# Side-chain swaps in a minibinder against a Paracoccus DUF2218 protein

The surface covered by the binder is a largely helical face of the DUF2218 domain-containing protein from Paracoccus. It is rich in arginine, lysine and histidine, with an exposed phenylalanine among them. The binder is a helical miniprotein of 87 residues.

Target sequence: MQSSADFPTTRGAQLMQTLAKHFGHKIPVEIADDRAVISFDFGDALAETTEAGLRLQVTGKDAEAVRKLADVVESHLLRFAHREEPKPLEWTRPA

Starting binder sequence: MSIETIIAILFFIYYILLYLEKRPGRPNRRVDRIRYRGFIAIRDVARSALRAARRLGATDEEEDDLRVALVDAEEDIAELRRRYGFQ

A model of the two together, with the target as the first chain:
Amino acid sequence: MQSSADFPTTRGAQLMQTLAKHFGHKIPVEIADDRAVISFDFGDALAETTEAGLRLQVTGKDAEAVRKLADVVESHLLRFAHREEPKPLEWTRPA
Amino acid sequence: MSIETIIAILFFIYYILLYLEKRPGRPNRRVDRIRYRGFIAIRDVARSALRAARRLGATDEEEDDLRVALVDAEEDIAELRRRYGFQ
Repeated sequence: MQSSADFPTTRGAQLMQTLAKHFGHKIPVEIADDRAVISFDFGDALAETTEAGLRLQVTGKDAEAVRKLADVVESHLLRFAHREEPKPLEWTRPA
Repeated sequence: MSIETIIAILFFIYYILLYLEKRPGRPNRRVDRIRYRGFIAIRDVARSALRAARRLGATDEEEDDLRVALVDAEEDIAELRRRYGFQ
């Protein structure tokens, strides 16, 4: 079950690296080119640098896991991007 | 003291505090209290450096690193408070 969101920014690559640095202290993070994969116990998060900014995708076993992953990733992203006065992300319906 | 030096010191101390948790052996409340105080110090220094970032000439990358140090410390503080009830 997956959900995704887009975050428009001129700092997509830097924010991807910042997320990876923070989570990578304690959980597995794989970085390749323009993508970071963060492996939580309850699912996976993907952060991908795009031309428009940063794309986020979370994968979990059920809607509760997807919601938790989205909340964790979004809260950290918004905090790291606080200088940009970011708006809450719009996540797709879990499917 | 330069922003680069502050960042290097904060992460160096942070990794030492992580290493102390991973030591083999039983849980040690005294060690975890020392770790807790260390994370508090990292948080306070990171907060102060972020407030002064413009005055100190921090780059965007340096500001990102300070914010990582702050968020890292806050999460470990919260975990130790949850585990032991530290104040």

At the outset, the binder's third helix presents a series of acidic residues to this face, with Val68 and Val71 lying against the target's Phe80. From the first helix, Tyr14 and Tyr15 meet the target's His25.

All structures and changes in binding described here are computational predictions, unconfirmed by measurement. Each step applies one or two swaps to the best design so far, the incumbent, and is compared with it.

## 1. Y14L and E63V

With Y14L in the first helix and E63V in the third, the design ranks far lower. Leucine only grazes the target's His25, where the tyrosine ring rests, and valine cannot replace the salt bridge from Glu63 to the target's Arg83. Either loss could matter, and the starting design remains the incumbent.

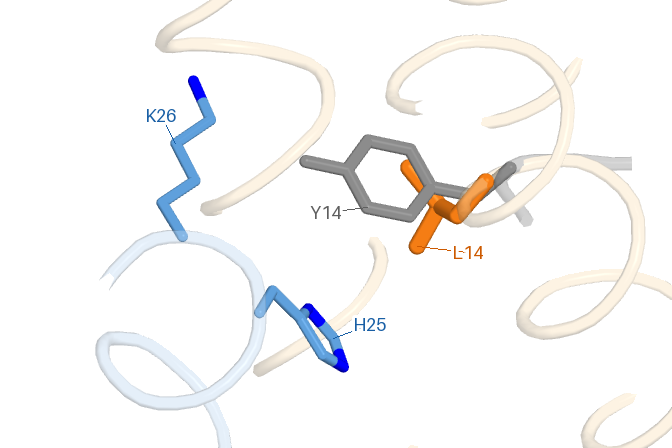
Y14L beside the target's His25 and Lys26, with the old side chain in gray, the new one in orange and target residues in blue. Throughout, dashed lines are the polar contacts of just the one model drawn; only those that persist from model to model count as bonds in the text.

## 2. Y15M and D65E

The calculation strongly disfavors Y15M, in the first helix, combined with D65E, in the third. Tyr15 lies against the target's His25 and hydrogen-bonds to it, whereas methionine finds no lasting contact. Glu65 preserves the salt bridge to the target's Lys21, although the binder's Val68 loses the target's His22. The missing tyrosine is a plausible cause, but is not tested alone.

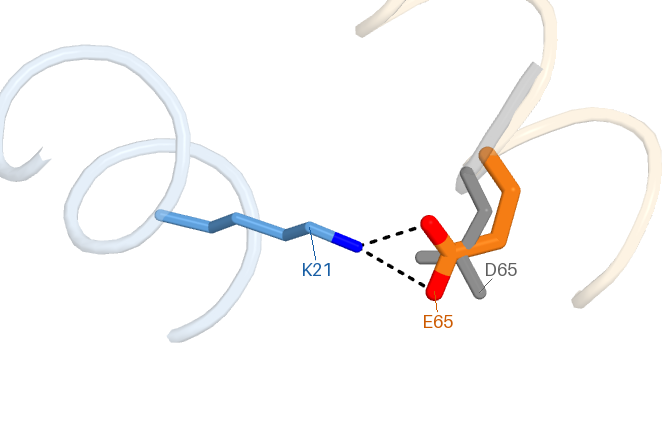
D65E next to the target's Lys21.

## 3. D72P and E74Q

The third-helix swaps D72P and E74Q rank far below the incumbent, and the variant cannot be placed reliably on the target. In the incumbent, Asp72 hydrogen-bonds to the target's His22 and His25, while Glu74 pairs with its Arg79. Proline may distort the helix, and glutamine removes a complementary charge.

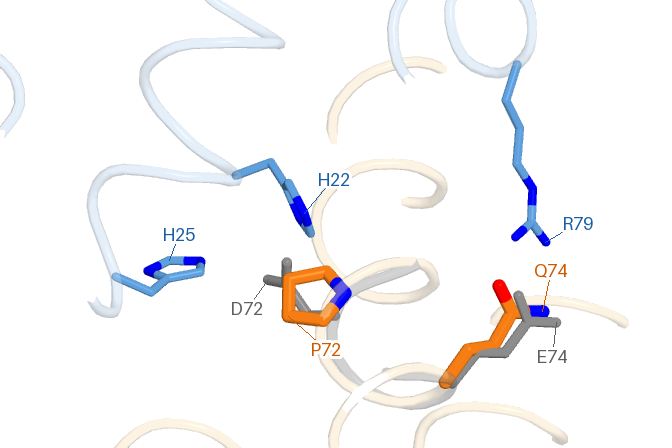
D72P and E74Q, overlaid on the earlier design's pose, with the target's His22, His25 and Arg79.

## 4. E75D

E75D, in the third helix, is favored by the calculation. Aspartate keeps the glutamate's hydrogen bonds to the target's His22 and His76, settles against His76 and adds a salt bridge to Arg79. The binder's Val68 meanwhile trades the target's Phe80 for Thr18. The shorter side chain appears to fit its carboxylate more snugly among these polar groups, and the variant becomes the incumbent.

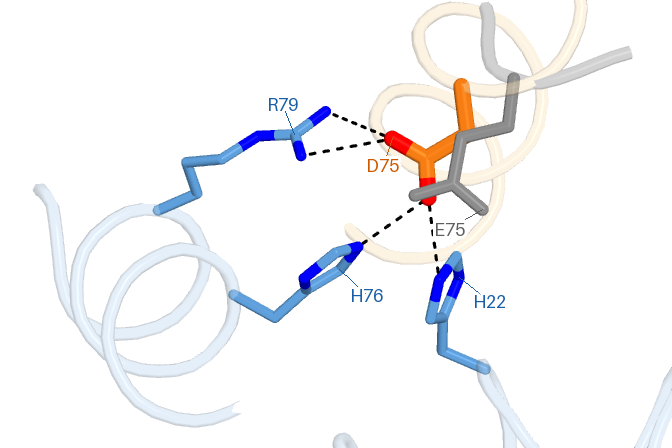
E75D among the target's His22, His76 and Arg79.

## 5. R67V

R67V, also in the third helix, leaves the ranking essentially unchanged. Arginine touches the target's Phe80, and valine touches both Phe80 and His82. The binder's first helix gains contacts around the target's His25 and Lys26, but the Tyr15 hydrogen bond and Glu63 salt bridge disappear. These changes may offset one another, and the incumbent stays.

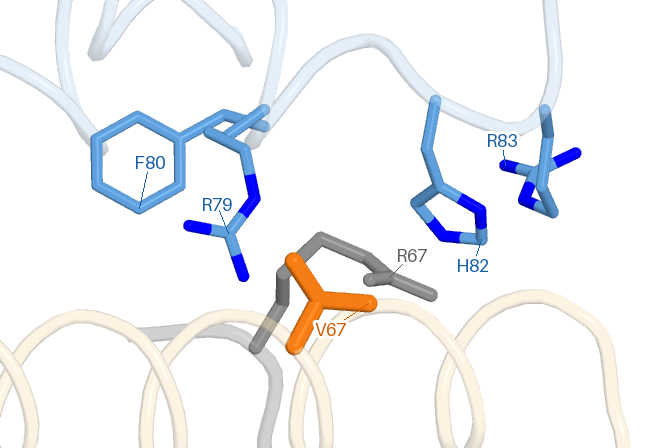
R67V near the target's Arg79, Phe80, His82 and Arg83.

## 6. R54K and D75E

Pairing R54K in the second helix with D75E in the third lowers the ranking. Neither arginine nor lysine at 54 engages the target consistently. Glu75 still bonds to the target's His22 and His76 but gives up the salt bridge to Arg79. Since this reverses step 4, the longer acid is the likelier cause.

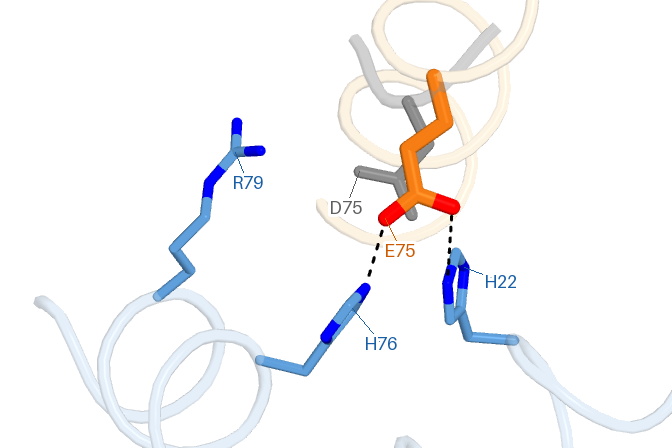
D75E with the target's His22, His76 and Arg79.

## 7. E63S

The third-helix swap E63S is disfavored. Short and neutral, serine loses the salt bridge to the target's Arg83. The target's Arg11 also changes partners, from the binder's Asp64 to Asp60. Together with step 1, this suggests that an acid is useful at 63.

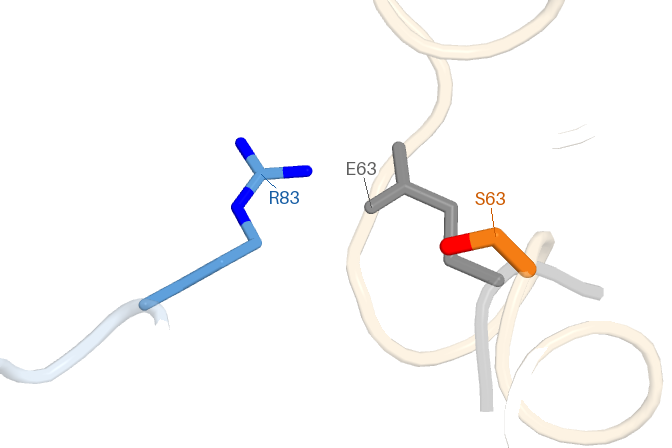
E63S opposite the target's Arg83.

## 8. D65S

D65S, further along that helix, ranks lower than the incumbent. The salt bridge to the target's Lys21 gives way to a glancing contact, and the binder's Arg67 comes close to the similarly charged Arg83 of the target. Lost attraction and added repulsion probably both contribute.

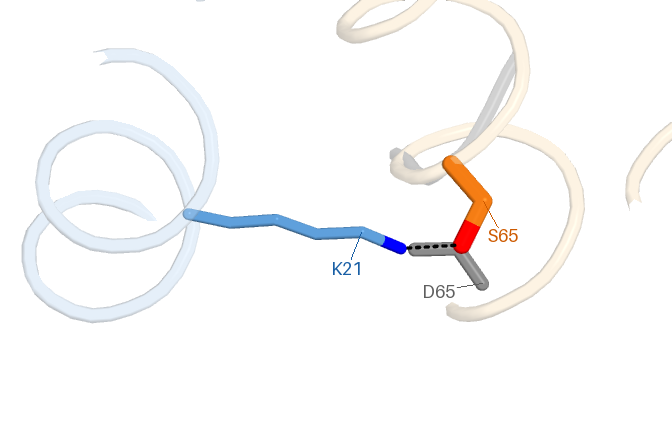
D65S beside the target's Lys21.

## 9. D72S

The calculation rates D72S, in the third helix, about level with the incumbent, which is retained. Serine keeps the hydrogen bond to the target's His22 and drops the one to His25. A small polar group seems sufficient here, which suggests that step 3 involves more than losing this carboxylate.

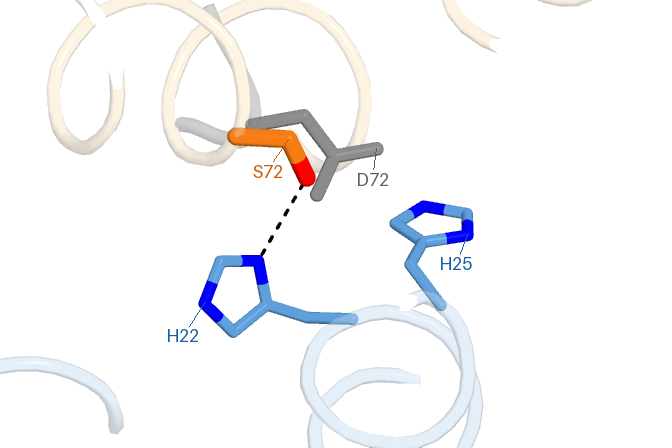
D72S near the target's His22 and His25.

## 10. F11Y and D65E

F11Y in the first helix, together with D65E in the third, ranks much lower. The binder's Phe11 rests against the target's Lys21 and Asp65 forms a salt bridge with it, but both replacements merely brush that lysine. The added hydroxyl and longer acid may fit poorly around it, though their effects cannot be separated.

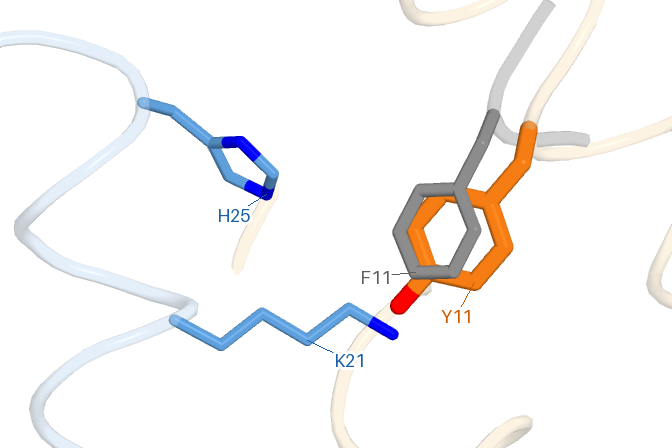
F11Y with the target's Lys21 and His25.

## 11. R67L

R67L, in the third helix, is neither favored nor disfavored, so the incumbent stands. Like valine, leucine extends the arginine's contact with the target's Phe80 to His82, suggesting that nonpolar bulk can stand in for the charged side chain. The salt bridge from the binder's Asp75 to Arg79 vanishes without a net cost, so it may not fully explain step 4.

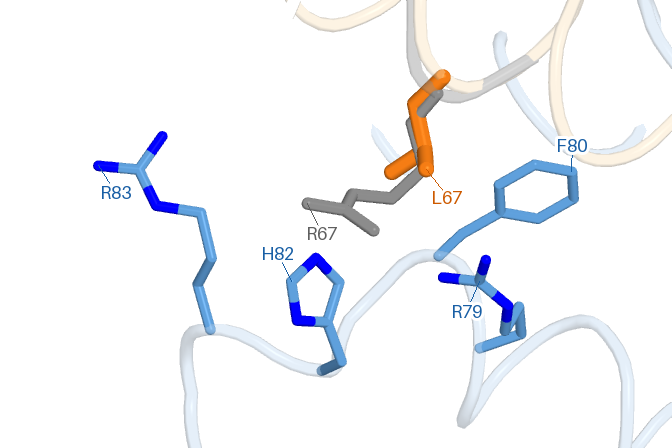
R67L near the target's Arg79, Phe80, His82 and Arg83.

## 12. D64S

Introducing D64S into the third helix gives a lower rank. A salt bridge to Arg11, on a target loop, is exchanged for a hydrogen bond to the target's Thr18. The neutral bond is apparently a poor substitute for the charge pair.

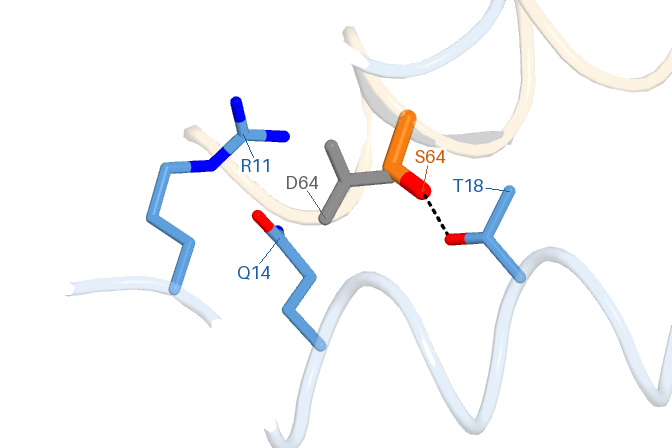
D64S among the target's Arg11, Gln14 and Thr18.

## 13. Y14E

Y14E, in the first helix, is disfavored by the calculation. Glutamate hydrogen-bonds to the target's His25, but the ring contact is gone, and neighboring Tyr15 loses its hold on that histidine too. As in step 1, an aromatic ring seems better suited to this position.

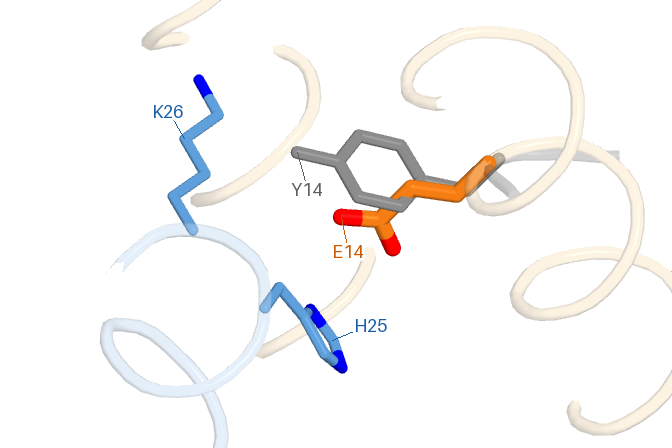
Y14E beside the target's His25 and Lys26.

## 14. R67A

With R67A in the third helix, the design ranks lower. Alanine still reaches the target's Phe80, while contacts elsewhere are both gained and lost. Given that arginine, valine and leucine rank alike, a methyl group probably covers too little of this aromatic patch.

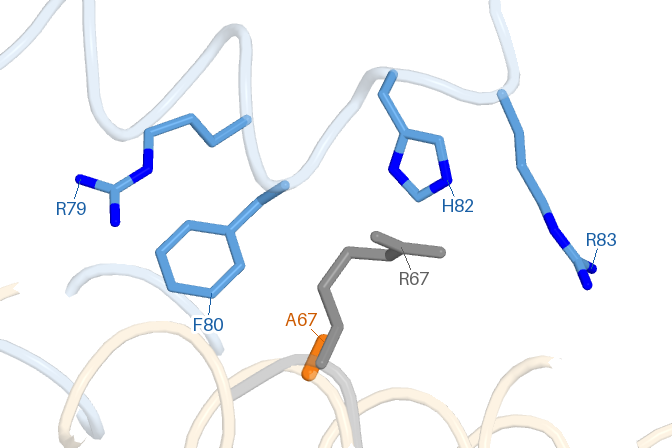
R67A near the target's Arg79, Phe80, His82 and Arg83.

## 15. P24A and D60E

P24A in the first helix and D60E in the third together rank higher. Asp60 scarcely reaches the target's Arg11, whereas the longer glutamate lies along it and forms a salt bridge. Position 24 makes no sustained target contact with either side chain, though alanine may steady the helix. The credit cannot be divided, and both swaps enter the new incumbent.

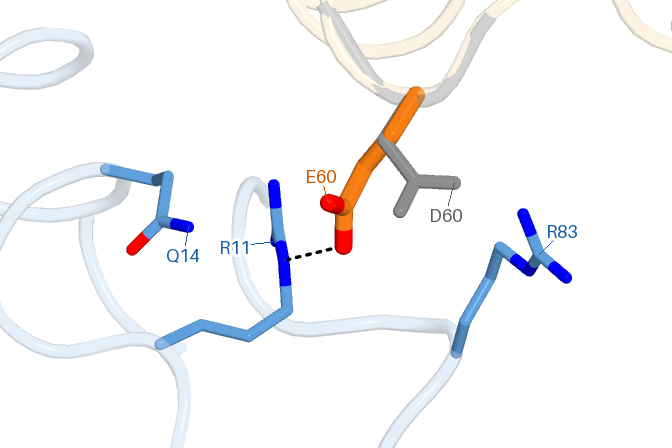
D60E with the target's Arg11, Gln14 and Arg83.

## 16. R54Y and D75Y

R54Y in the second helix, combined with D75Y in the third, is heavily disfavored, and no dependable binding arrangement emerges. Removing Arg54 might be expected to ease repulsion from the target's nearby Arg83. Asp75, however, engages the target's His22, His76 and Arg79, and a bulky neutral ring may be unable to occupy that site.

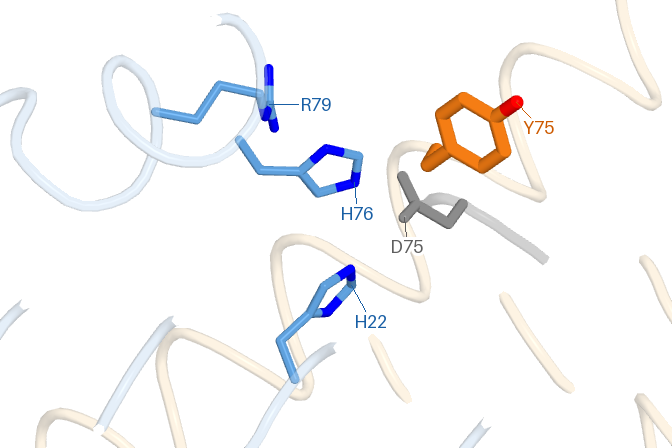
D75Y with the target's His22, His76 and Arg79.

## 17. F11Y and L18W

The first-helix pair F11Y and L18W ranks far lower and is not kept. Tyr11 again makes only faint contact with the target's Lys21. Tryptophan, like the leucine before it, just skims the target's His25, while the binder's Tyr15 loses that histidine. The echo of step 10 casts suspicion on F11Y, although crowding by tryptophan is also possible.

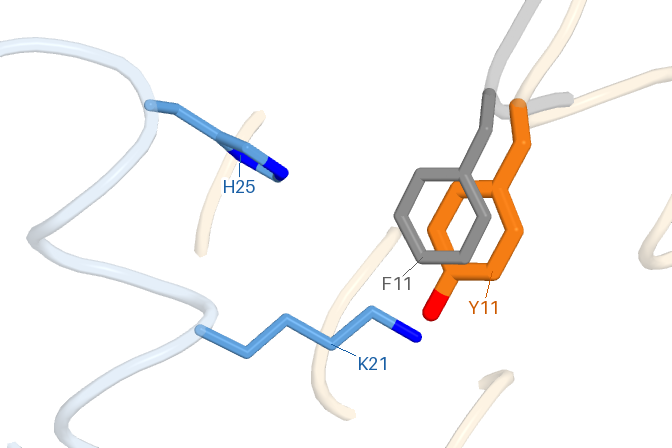
F11Y beside the target's Lys21 and His25.

## The final design and the preferences of the target

The best design is the incumbent from step 15, carrying P24A, D60E and E75D. It ranks far higher than the start, with a confidently predicted interface.

Final binder sequence: MSIETIIAILFFIYYILLYLEKRAGRPNRRVDRIRYRGFIAIRDVARSALRAARRLGATEEEEDDLRVALVDAEDDIAELRRRYGFQ

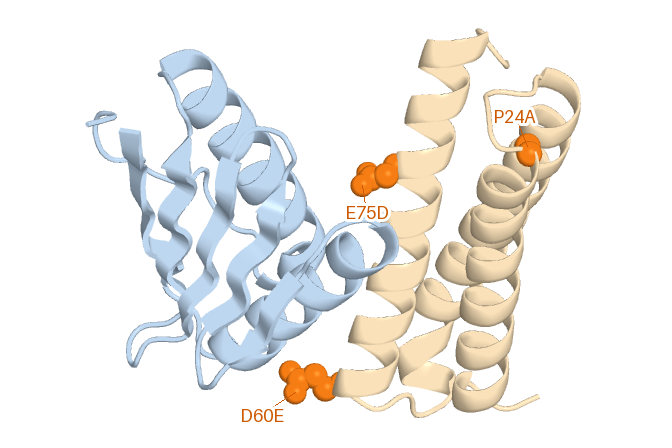
The final complex, with the target in pale blue, the binder in pale orange and side chains that differ from the start as orange spheres.

The predictions favor an acidic third helix matched to the target's basic face. Glu63 meets the target's Arg83, Asp64 its Arg11 and Asp65 its Lys21, and serine is disfavored at each. Length also counts: aspartate is preferred at 75, among the target's His22, His76 and Arg79, while glutamate at 60 reaches Arg11, though it is tested only alongside P24A. The binder's Glu74 and Asp76 pair with Arg79 and Lys26, but their separate contributions are unknown.

Between these charges, the binder's Val68 and Val71 supply nonpolar contact and are never varied. Position 67 accepts arginine, valine or leucine against the target's Phe80, and 72 accepts aspartate or serine beside His22. In the first helix, the predictions favor keeping Phe11 against the target's Lys21, and Tyr14 and Tyr15 against its His25.

The calculation argues against alanine at 67 and glutamate at 14. On the less certain evidence of paired swaps, it also discourages leucine at 14, methionine at 15, tyrosine at 11 or 75, tryptophan at 18, glutamate at 65 and proline at 72.